Mutating a minibinder against a Pseudomonas adhesin

The starting design is a 66-residue minibinder that lays its fourth strand along a strand of the target, a Pseudomonas adhesin, with its first helix resting alongside. All structures here are computed, and each effect on binding comes from calculation, not experiment.

Target sequence: MKKYLLLAGVLLASQAHSAPSYVVDLKLITPKRTTSDRIDSNAPYYSKEGQTRNYVELVCEENKKILRSTPVFDGTTIDGLSKENELSIIIESSTVIDKSEEIGKISKSQCITIRPDIKTNKLTAKIPLTTTAESKKIDLGDGYSIQYEVHQKH

Starting binder: HLSPAQRFFIAIGKVAIKYFGFTKAVVSEKDGIATLVLTDKNGKEYTYKAPADKEIVDIELPPENN

This is the structural model for those sequences.
């Protein structure tokens, strides 16, 4: 009479929770242009569209006039993160107003610091991660809007 | 292709010609050093140098071109 102690290694096949994956086709509409992004819900998303341009400042230092060239980003970034069936989007849009004409108006006896104006808009939106039958729109104000479609990724 | 300091010197040179009475601006680069040469209305030259990878470039305007 043999007793076998079977070490039953219970390999529970871990069923990974197979939550649906989504793709969001996003159009950002601004006063100047429309851009398009395709956002996968499975990972953090980042996009940057625009240019870093060199702007000239007049810097006044101890009555010395210094011309300084400074790189400034003029454009739009989109950060996206999906959590609990919702895509959260942060849009940062920077517009630079060149002040070099005002620099040219400074008299020889004046020393005043003049820098470019930077206007930054930070806008947020939340997109439900559920398939859309047709395009949806979110008005962000100030001429900004989003049009989006949500598709289930297979 | 243009280095950071060359791009900065080009921007400064345009402002110097347009608003500060310079007649010529020449930007060059050799051995990792960017150079800006400004020429005033009397033909006097002013030379400015920076490392090519410098992120911000300053020039002090000469008193006679202020």
């Amino acid at each position: 009479m043999k007793k076998y102690l079977l070490l039953a290694g219970v390999l529970l096949a871990s069923q990974a929770h197979s939550a649906p994956s989504y793709v969001v086709d996003l159009k950002l509409i601004t006063p100047k242009r429309t851009t398009s992004d395709r956002i996968d819900s499975n990972a953090p998303y980042y996009s940057k569209e625009g240019q870093t341009r060199n702007y000239v400042e007049l810097v006044c230092e101890e009555n010395k006039k210094i011309l300084r060239s400074t790189p400034v980003f003029d454009g739009t970034t989109i950060d996206g993160l999906s959590k609990e069936n919702e895509l959260s989007i942060i849009i940062e849009s920077s517009t630079v107003i060149d002040k070099s004409e005002e620099i040219g108006k400074i008299s020889k006896s004046q020393c005043i610091t003049i820098r470019p104006d930077i206007k930054t808009n930070k806008l947020t939106a939340k997109i439900p991660l559920t398939t859309t039958a047709e395009s949806k729109k979110i008005d962000l104000g100030d001429g900004y809007s989003i049009q989006y479609e949500v598709h289930q990724k297979h | 292709h243009l280095s950071p300091a060359q791009r900065f010197f080009i921007a400064i040179g345009k402002v110097a010609i347009k608003y500060f009475g310079f007649t010529k601006a020449v930007v060059s680069e050799k051995d990792g050093i960017a150079t800006l040469v400004l020429t005033d209305k009397n033909g006097k030259e002013y030379t400015y140098k920076a490392p090519a990878d410098k992120e911000i470039v300053d020039i002090e305007l000469p008193p006679e071109n202020n």

The binder's Val57, Ile59 and Leu61 form backbone hydrogen bonds with the target's Ser69, Leu67 and Lys65, respectively, and its Asp58 makes a salt bridge to the target's Arg68. The binder's Ile12, Val15 and Phe20 gather around the target's Leu67, while its Tyr19 reaches a target helix. Each round mutates the template, meaning the best design so far. Mutations are always in the binder.

Round 1 makes Ala50→Val in the third strand, where alanine has no steady target contact. The mutation is predicted to be unfavorable for binding. Valine makes no steady contact either, but the binder's Ile59 stops packing on the target's Leu67, so the extra bulk may disturb the interface indirectly.

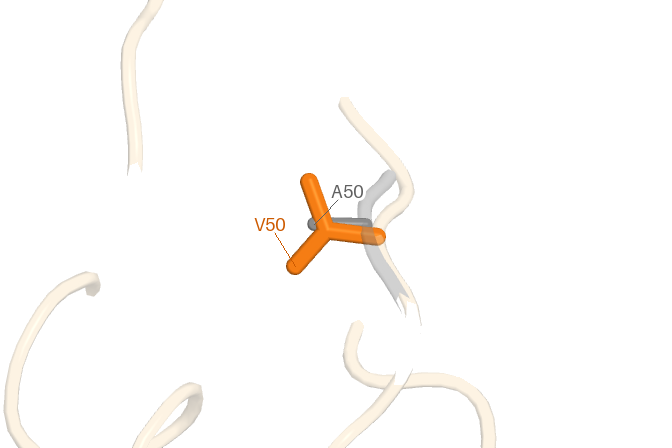
Ala50→Val, with no target residue near enough to draw; close-ups show the old side chain in gray, the new in orange and target residues in blue. In every panel, a dashed line is a polar contact in that particular model; the description keeps to bonds found in a majority of the models.

Round 2 pairs Ala11→Gly with Glu64→Leu. The helical alanine grazes the target's Asn54, Val56 and Ser69, and the loop glutamate brushes its Lys108. Given these mutations, the variant is expected to fall short of the template in binding. No reliable pose emerges. Glycine may loosen the helix, and leucine removes a charge complementary to lysine, but the effects cannot be separated.

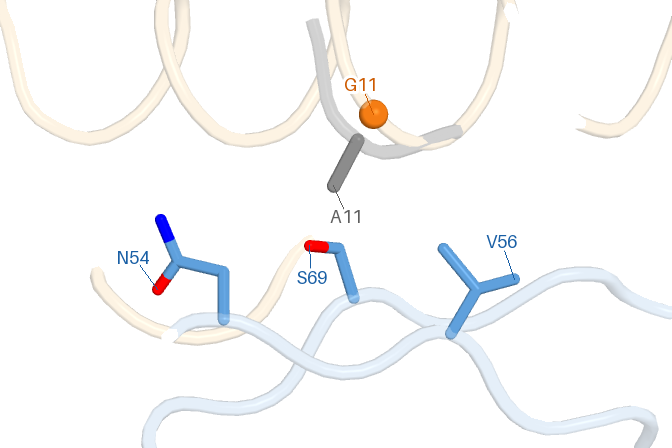
Ala11→Gly beside the target's Asn54, Val56 and Ser69.

Round 3 makes Ile12→Val, shortening a helix residue that rests on the target's Leu67 and Ser69. This variant is predicted to bind less tightly than the template. Valine keeps Leu67 but loses Ser69, and neighboring contacts shift, with the binder's Val15 leaving Leu67. Isoleucine's extra carbon probably helps fill the space between helix and target strand.

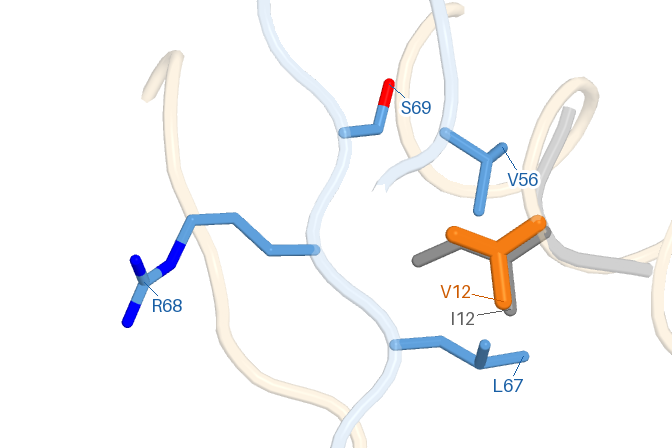
Ile12→Val with the target's Val56, Leu67, Arg68 and Ser69.

Round 4 combines Glu55→Met and Ile59→Trp. The loop glutamate only skims the target's Pro71, whereas the isoleucine both packs against its Leu67 and hydrogen-bonds to that residue's backbone. Predicted binding worsens. The variant cannot be placed with confidence. Tryptophan may be too bulky for the paired strands, though methionine could also contribute.

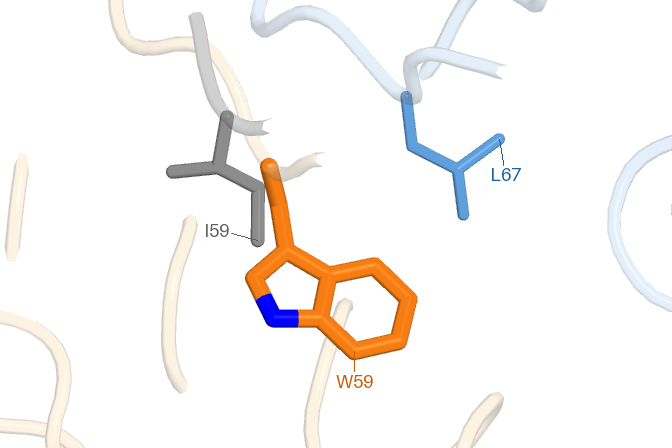
Ile59→Trp next to the target's Leu67.

Round 5 makes Phe8→Leu in the helix, where the ring lies against the target's Asn54, Ser69 and Pro71. The variant is predicted to gain affinity and becomes the template. Leucine keeps Asn54 and Ser69, trades Pro71 for Thr70, and comes with a backbone hydrogen bond to Ser69. A smaller side chain plausibly lets the helix settle better on this largely polar patch.

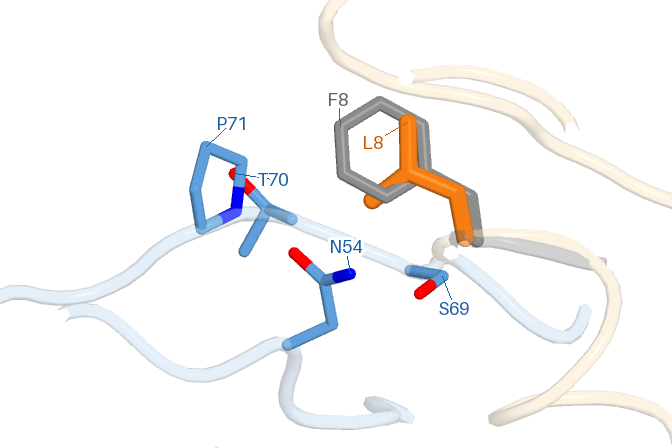
Phe8→Leu among the target's Asn54, Ser69, Thr70 and Pro71.

Round 6 joins Leu8→Ala with Phe20→Met. Leucine has the contacts just described, and the phenylalanine, in the loop after the helix, now touches the target's Leu67, Ile103 and Ser107. The pair is predicted to be favorable for binding, and both mutations enter the template. Alanine only grazes Asn54 and Ser69, while methionine retains Leu67 and Ile103. The binder's Glu55 gains packing on the target's Pro71, and its Ile56 on Thr70. Alanine may make room for that loop, and flexible methionine may fit the hydrophobic patch better, but neither can be credited alone.

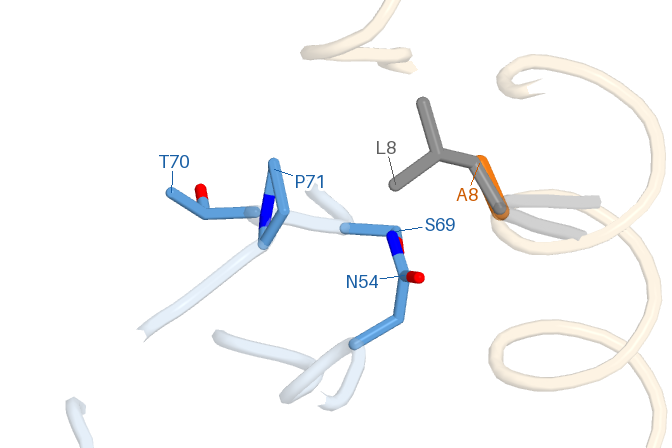
Leu8→Ala with the target's Asn54, Ser69, Thr70 and Pro71.

Round 7 makes Ile56→Val and Leu61→Val, at either end of the pairing strand. The isoleucine contacts the target's Arg68 and Thr70, and the leucine its Lys65 and Leu67. Given both mutations, the variant is expected to roughly equal the template, which stays in place. Val56 of the binder loses Thr70, but Val61 preserves leucine's packing and backbone bond. These flanking positions seem to tolerate a smaller hydrophobic residue.

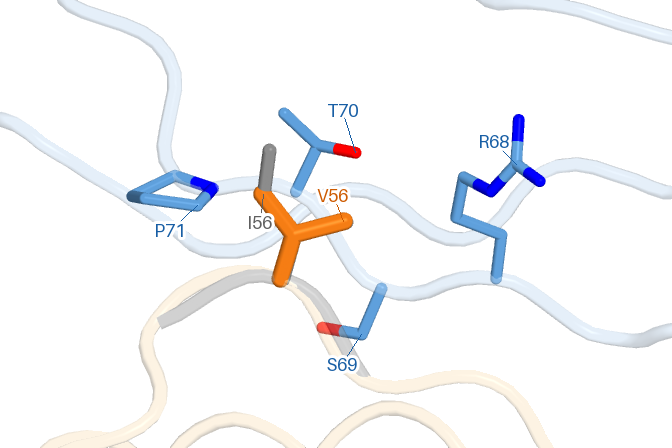
Ile56→Val near the target's Arg68, Ser69, Thr70 and Pro71.

Round 8 combines Lys41→Arg, at a loop position without steady target contact, and Ile59→Met, on the target's Leu67. The variant is predicted to bind about as tightly as the template and is not carried forward. Arginine makes no steady contact, and methionine keeps both the packing and the backbone bond to Leu67, probably because it resembles isoleucine in size and hydrophobicity.

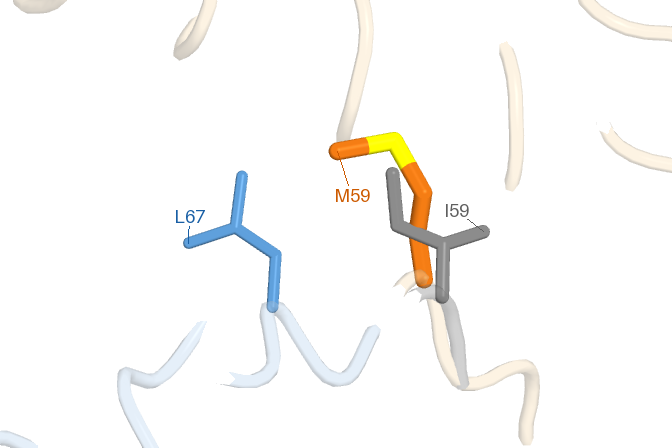
Ile59→Met against the target's Leu67.

Round 9 makes Tyr19→Leu and Met20→Phe. The tyrosine lies on the target's Ser100 and Glu101, and the methionine spans its Leu67 and Ile103. Computed binding worsens sharply. Leucine shifts to the target's Ile103 and Gly104, phenylalanine sits on its Leu58 and Leu67, and the binder's Ile59 loses its Leu67 packing. Leucine may lack the reach and flat face that suit the target helix, although both mutations could matter.

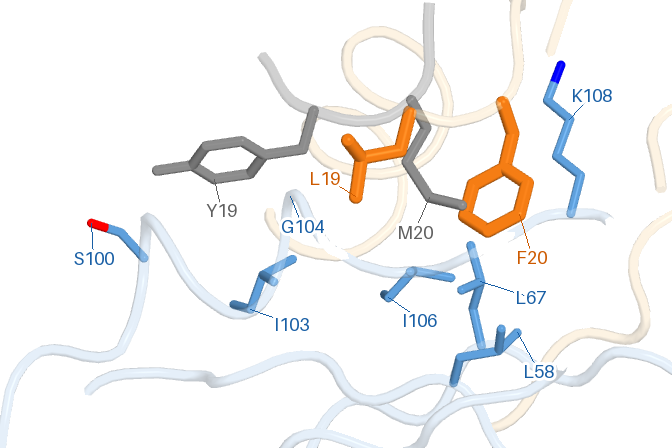
Tyr19→Leu and Met20→Phe with the target's Leu58, Leu67, Ser100, Ile103, Gly104, Ile106 and Lys108.

Round 10 pairs Ala8→Phe with Tyr19→Leu, replacing light contact with the target's Asn54 and Ser69 and packing on its Ser100 and Glu101. The variant is predicted to lose a great deal of affinity. It has no dependable pose. The large drop in both Leu19 variants suggests that tyrosine matters, though the ring restored at position 8 may add to the loss.

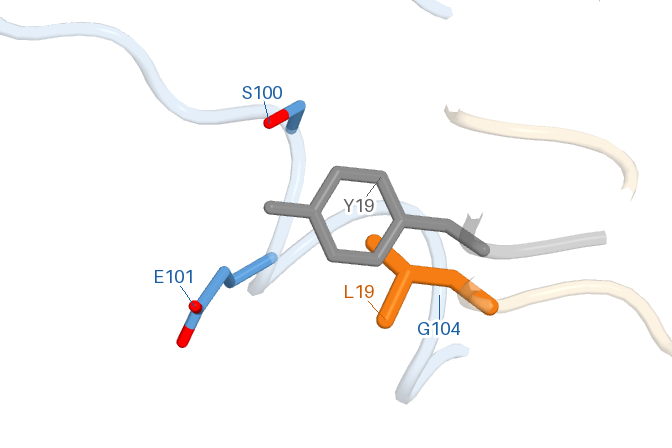
Tyr19→Leu beside the target's Ser100, Glu101 and Gly104.

Round 11 makes Met20→Ile and Glu60→Ile. The methionine touches the target's Leu67 and Ile103, and the strand glutamate lies against its Lys64. The pair is predicted to be strongly unfavorable for binding. The binder adopts a different pose in which neither isoleucine has steady target contact. Branching at position 20, the lost negative charge near Lys64, or both may undermine the original arrangement.

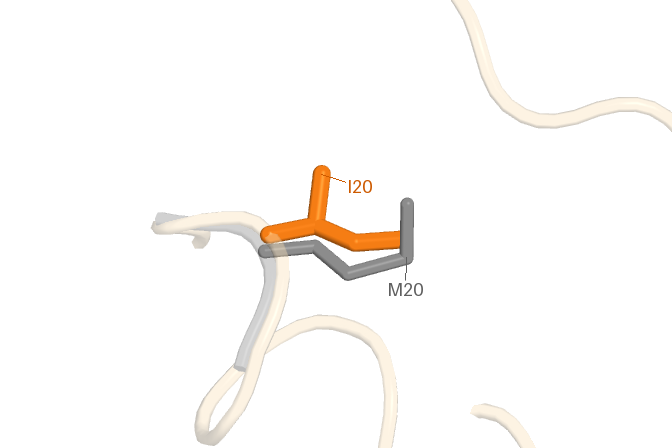
Met20→Ile, with the old binder laid onto the new pose and no target residue near enough to draw.

Round 12 combines Ala8→Val and Leu61→Ile. Alanine sits lightly by the target's Asn54 and Ser69, and leucine rests on its Lys65 and Leu67. Given these mutations, the variant is expected to bind less well than the template. Isoleucine preserves leucine's contacts and valine packs on Ser69. However, the binder's Val57 loses its backbone bond to Ser69, its Glu55 leaves Pro71, and its Ile59 no longer packs on Leu67. Valine may be wedging that end of the strand pair apart.

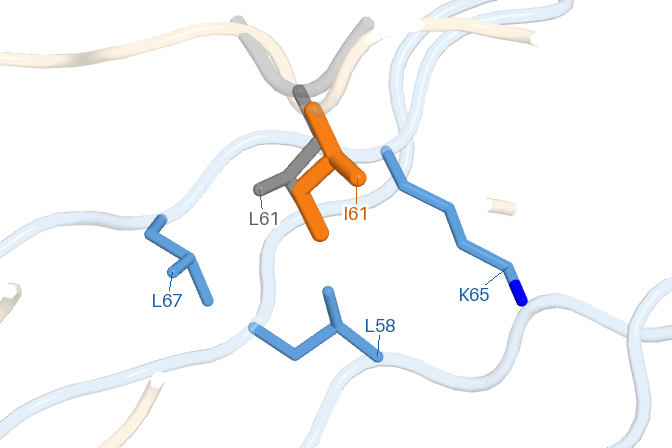
Leu61→Ile with the target's Leu58, Lys65 and Leu67.

Round 13 makes Ile12→Arg at the helix position covering the target's Leu67 and Ser69. This variant is predicted to bind less tightly than the template. Arginine keeps only Leu67. The binder's Ala8 gains a backbone hydrogen bond to Ser69, but its Met20 moves from the target's Ile103 to Gly104 and its Ile59 loses packing on Leu67. A long, charged side chain probably fits this hydrophobic cluster poorly.

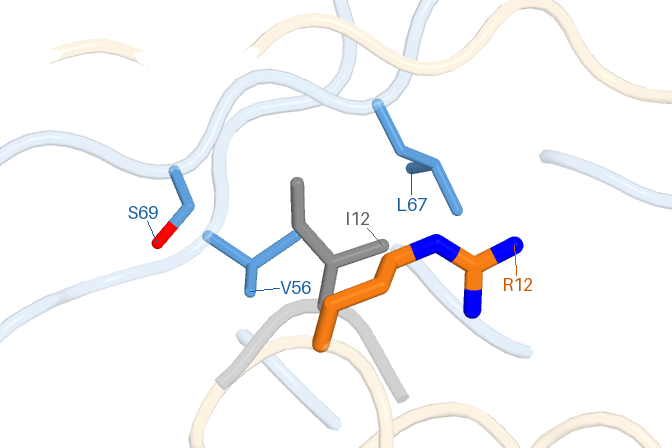
Ile12→Arg near the target's Val56, Leu67 and Ser69.

Round 14 pairs Ile12→Lys, over the target's Leu67 and Ser69, with Tyr19→Phe, over its Ser100 and Glu101. Modelled binding worsens. Lysine keeps isoleucine's contacts and adds a hydrogen bond to the Leu67 backbone, while phenylalanine keeps tyrosine's and adds Gly104. The binder's Met20 loses the target's Ile103. The cost may lie in partly burying a charge or in removing the hydroxyl, and the added contacts do not appear to repay it.

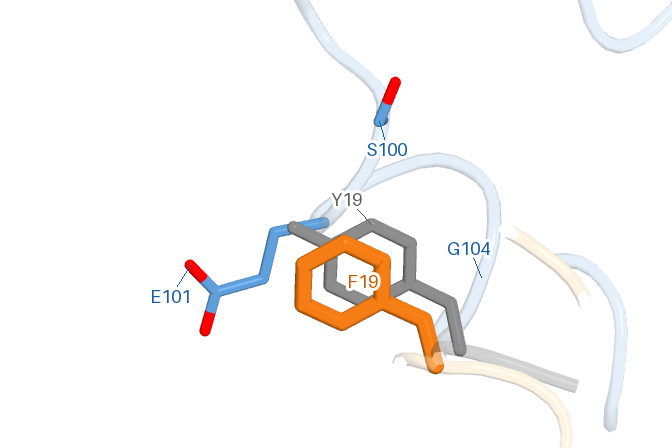
Tyr19→Phe with the target's Ser100, Glu101 and Gly104.

Round 15 makes Ala8→Thr, where alanine just reaches the target's Asn54 and Ser69. The variant is predicted to lose affinity. Threonine packs on Ser69, but, as with valine, the binder's Val57 loses its backbone bond to Ser69 and its Glu55 leaves Pro71. This lone mutation supports the inference that branching next to the backbone here crowds the strand pairing.

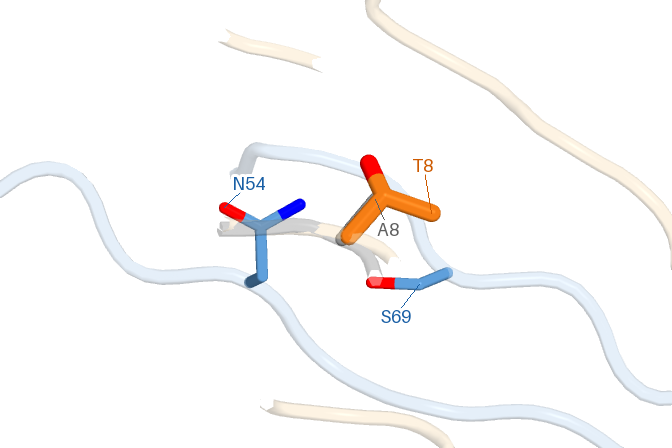
Ala8→Thr beside the target's Asn54 and Ser69.

Round 16 combines Met20→Phe, on the target's Leu67 and Ile103, with Pro51→Glu, at a third-strand position lacking steady target contact. The pair is predicted to be unfavorable for binding. Phenylalanine keeps methionine's contacts and glutamate makes no steady ones. The binder's Val15 gains the target's Leu67 and its Tyr19 gains Gly104, but its Ile59 loses packing on Leu67. The ring may crowd that cluster, or losing proline may alter the fold.

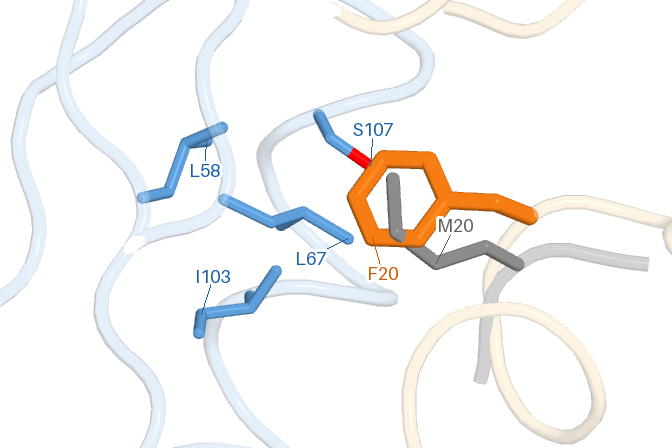
Met20→Phe with the target's Leu58, Leu67, Ile103 and Ser107.

The best design overall is the round 6 variant, which differs from the start by Phe8→Ala and Phe20→Met. It is predicted to bind far better than the starting design, with a confidently modelled interface.

Final binder: HLSPAQRAFIAIGKVAIKYMGFTKAVVSEKDGIATLVLTDKNGKEYTYKAPADKEIVDIELPPENN

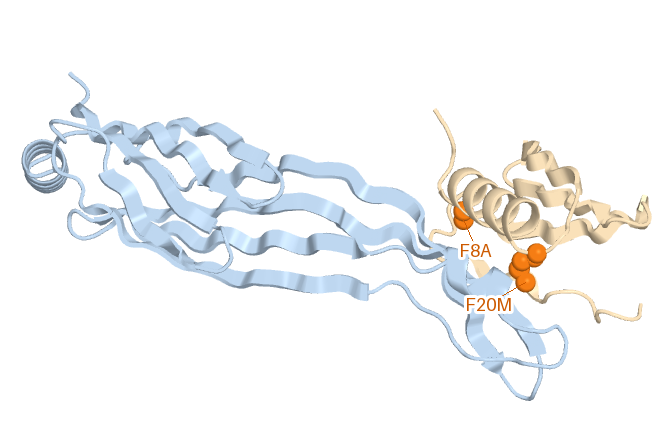
The final complex, with the target in pale blue, the binder in pale orange and side chains that differ from the start as orange spheres.

The predictions favor a binder that keeps its backbone paired, through positions 57, 59 and 61, with the target's Ser69, Leu67 and Lys65. The best design also retains its acidic Asp58 and Glu60 opposite the target's Arg68 and Lys64. Around the target's Leu67, the models prefer medium-sized hydrophobic residues: isoleucine at binder position 12, isoleucine or methionine at 59, and probably methionine at 20, where it also reaches the target's Ile103. Valine appears tolerated at binder positions 56 and 61. Tyrosine is favored at 19, against the target's Ser100 and Glu101, and alanine at 8, near its Ser69.

The predictions argue against phenylalanine or threonine at binder position 8, valine or a positive charge at 12, and valine at 50. With less certainty, since each was tried only alongside another mutation, they also discourage valine at 8, glycine at 11, leucine at 19, isoleucine at 20 or 60, and tryptophan at 59.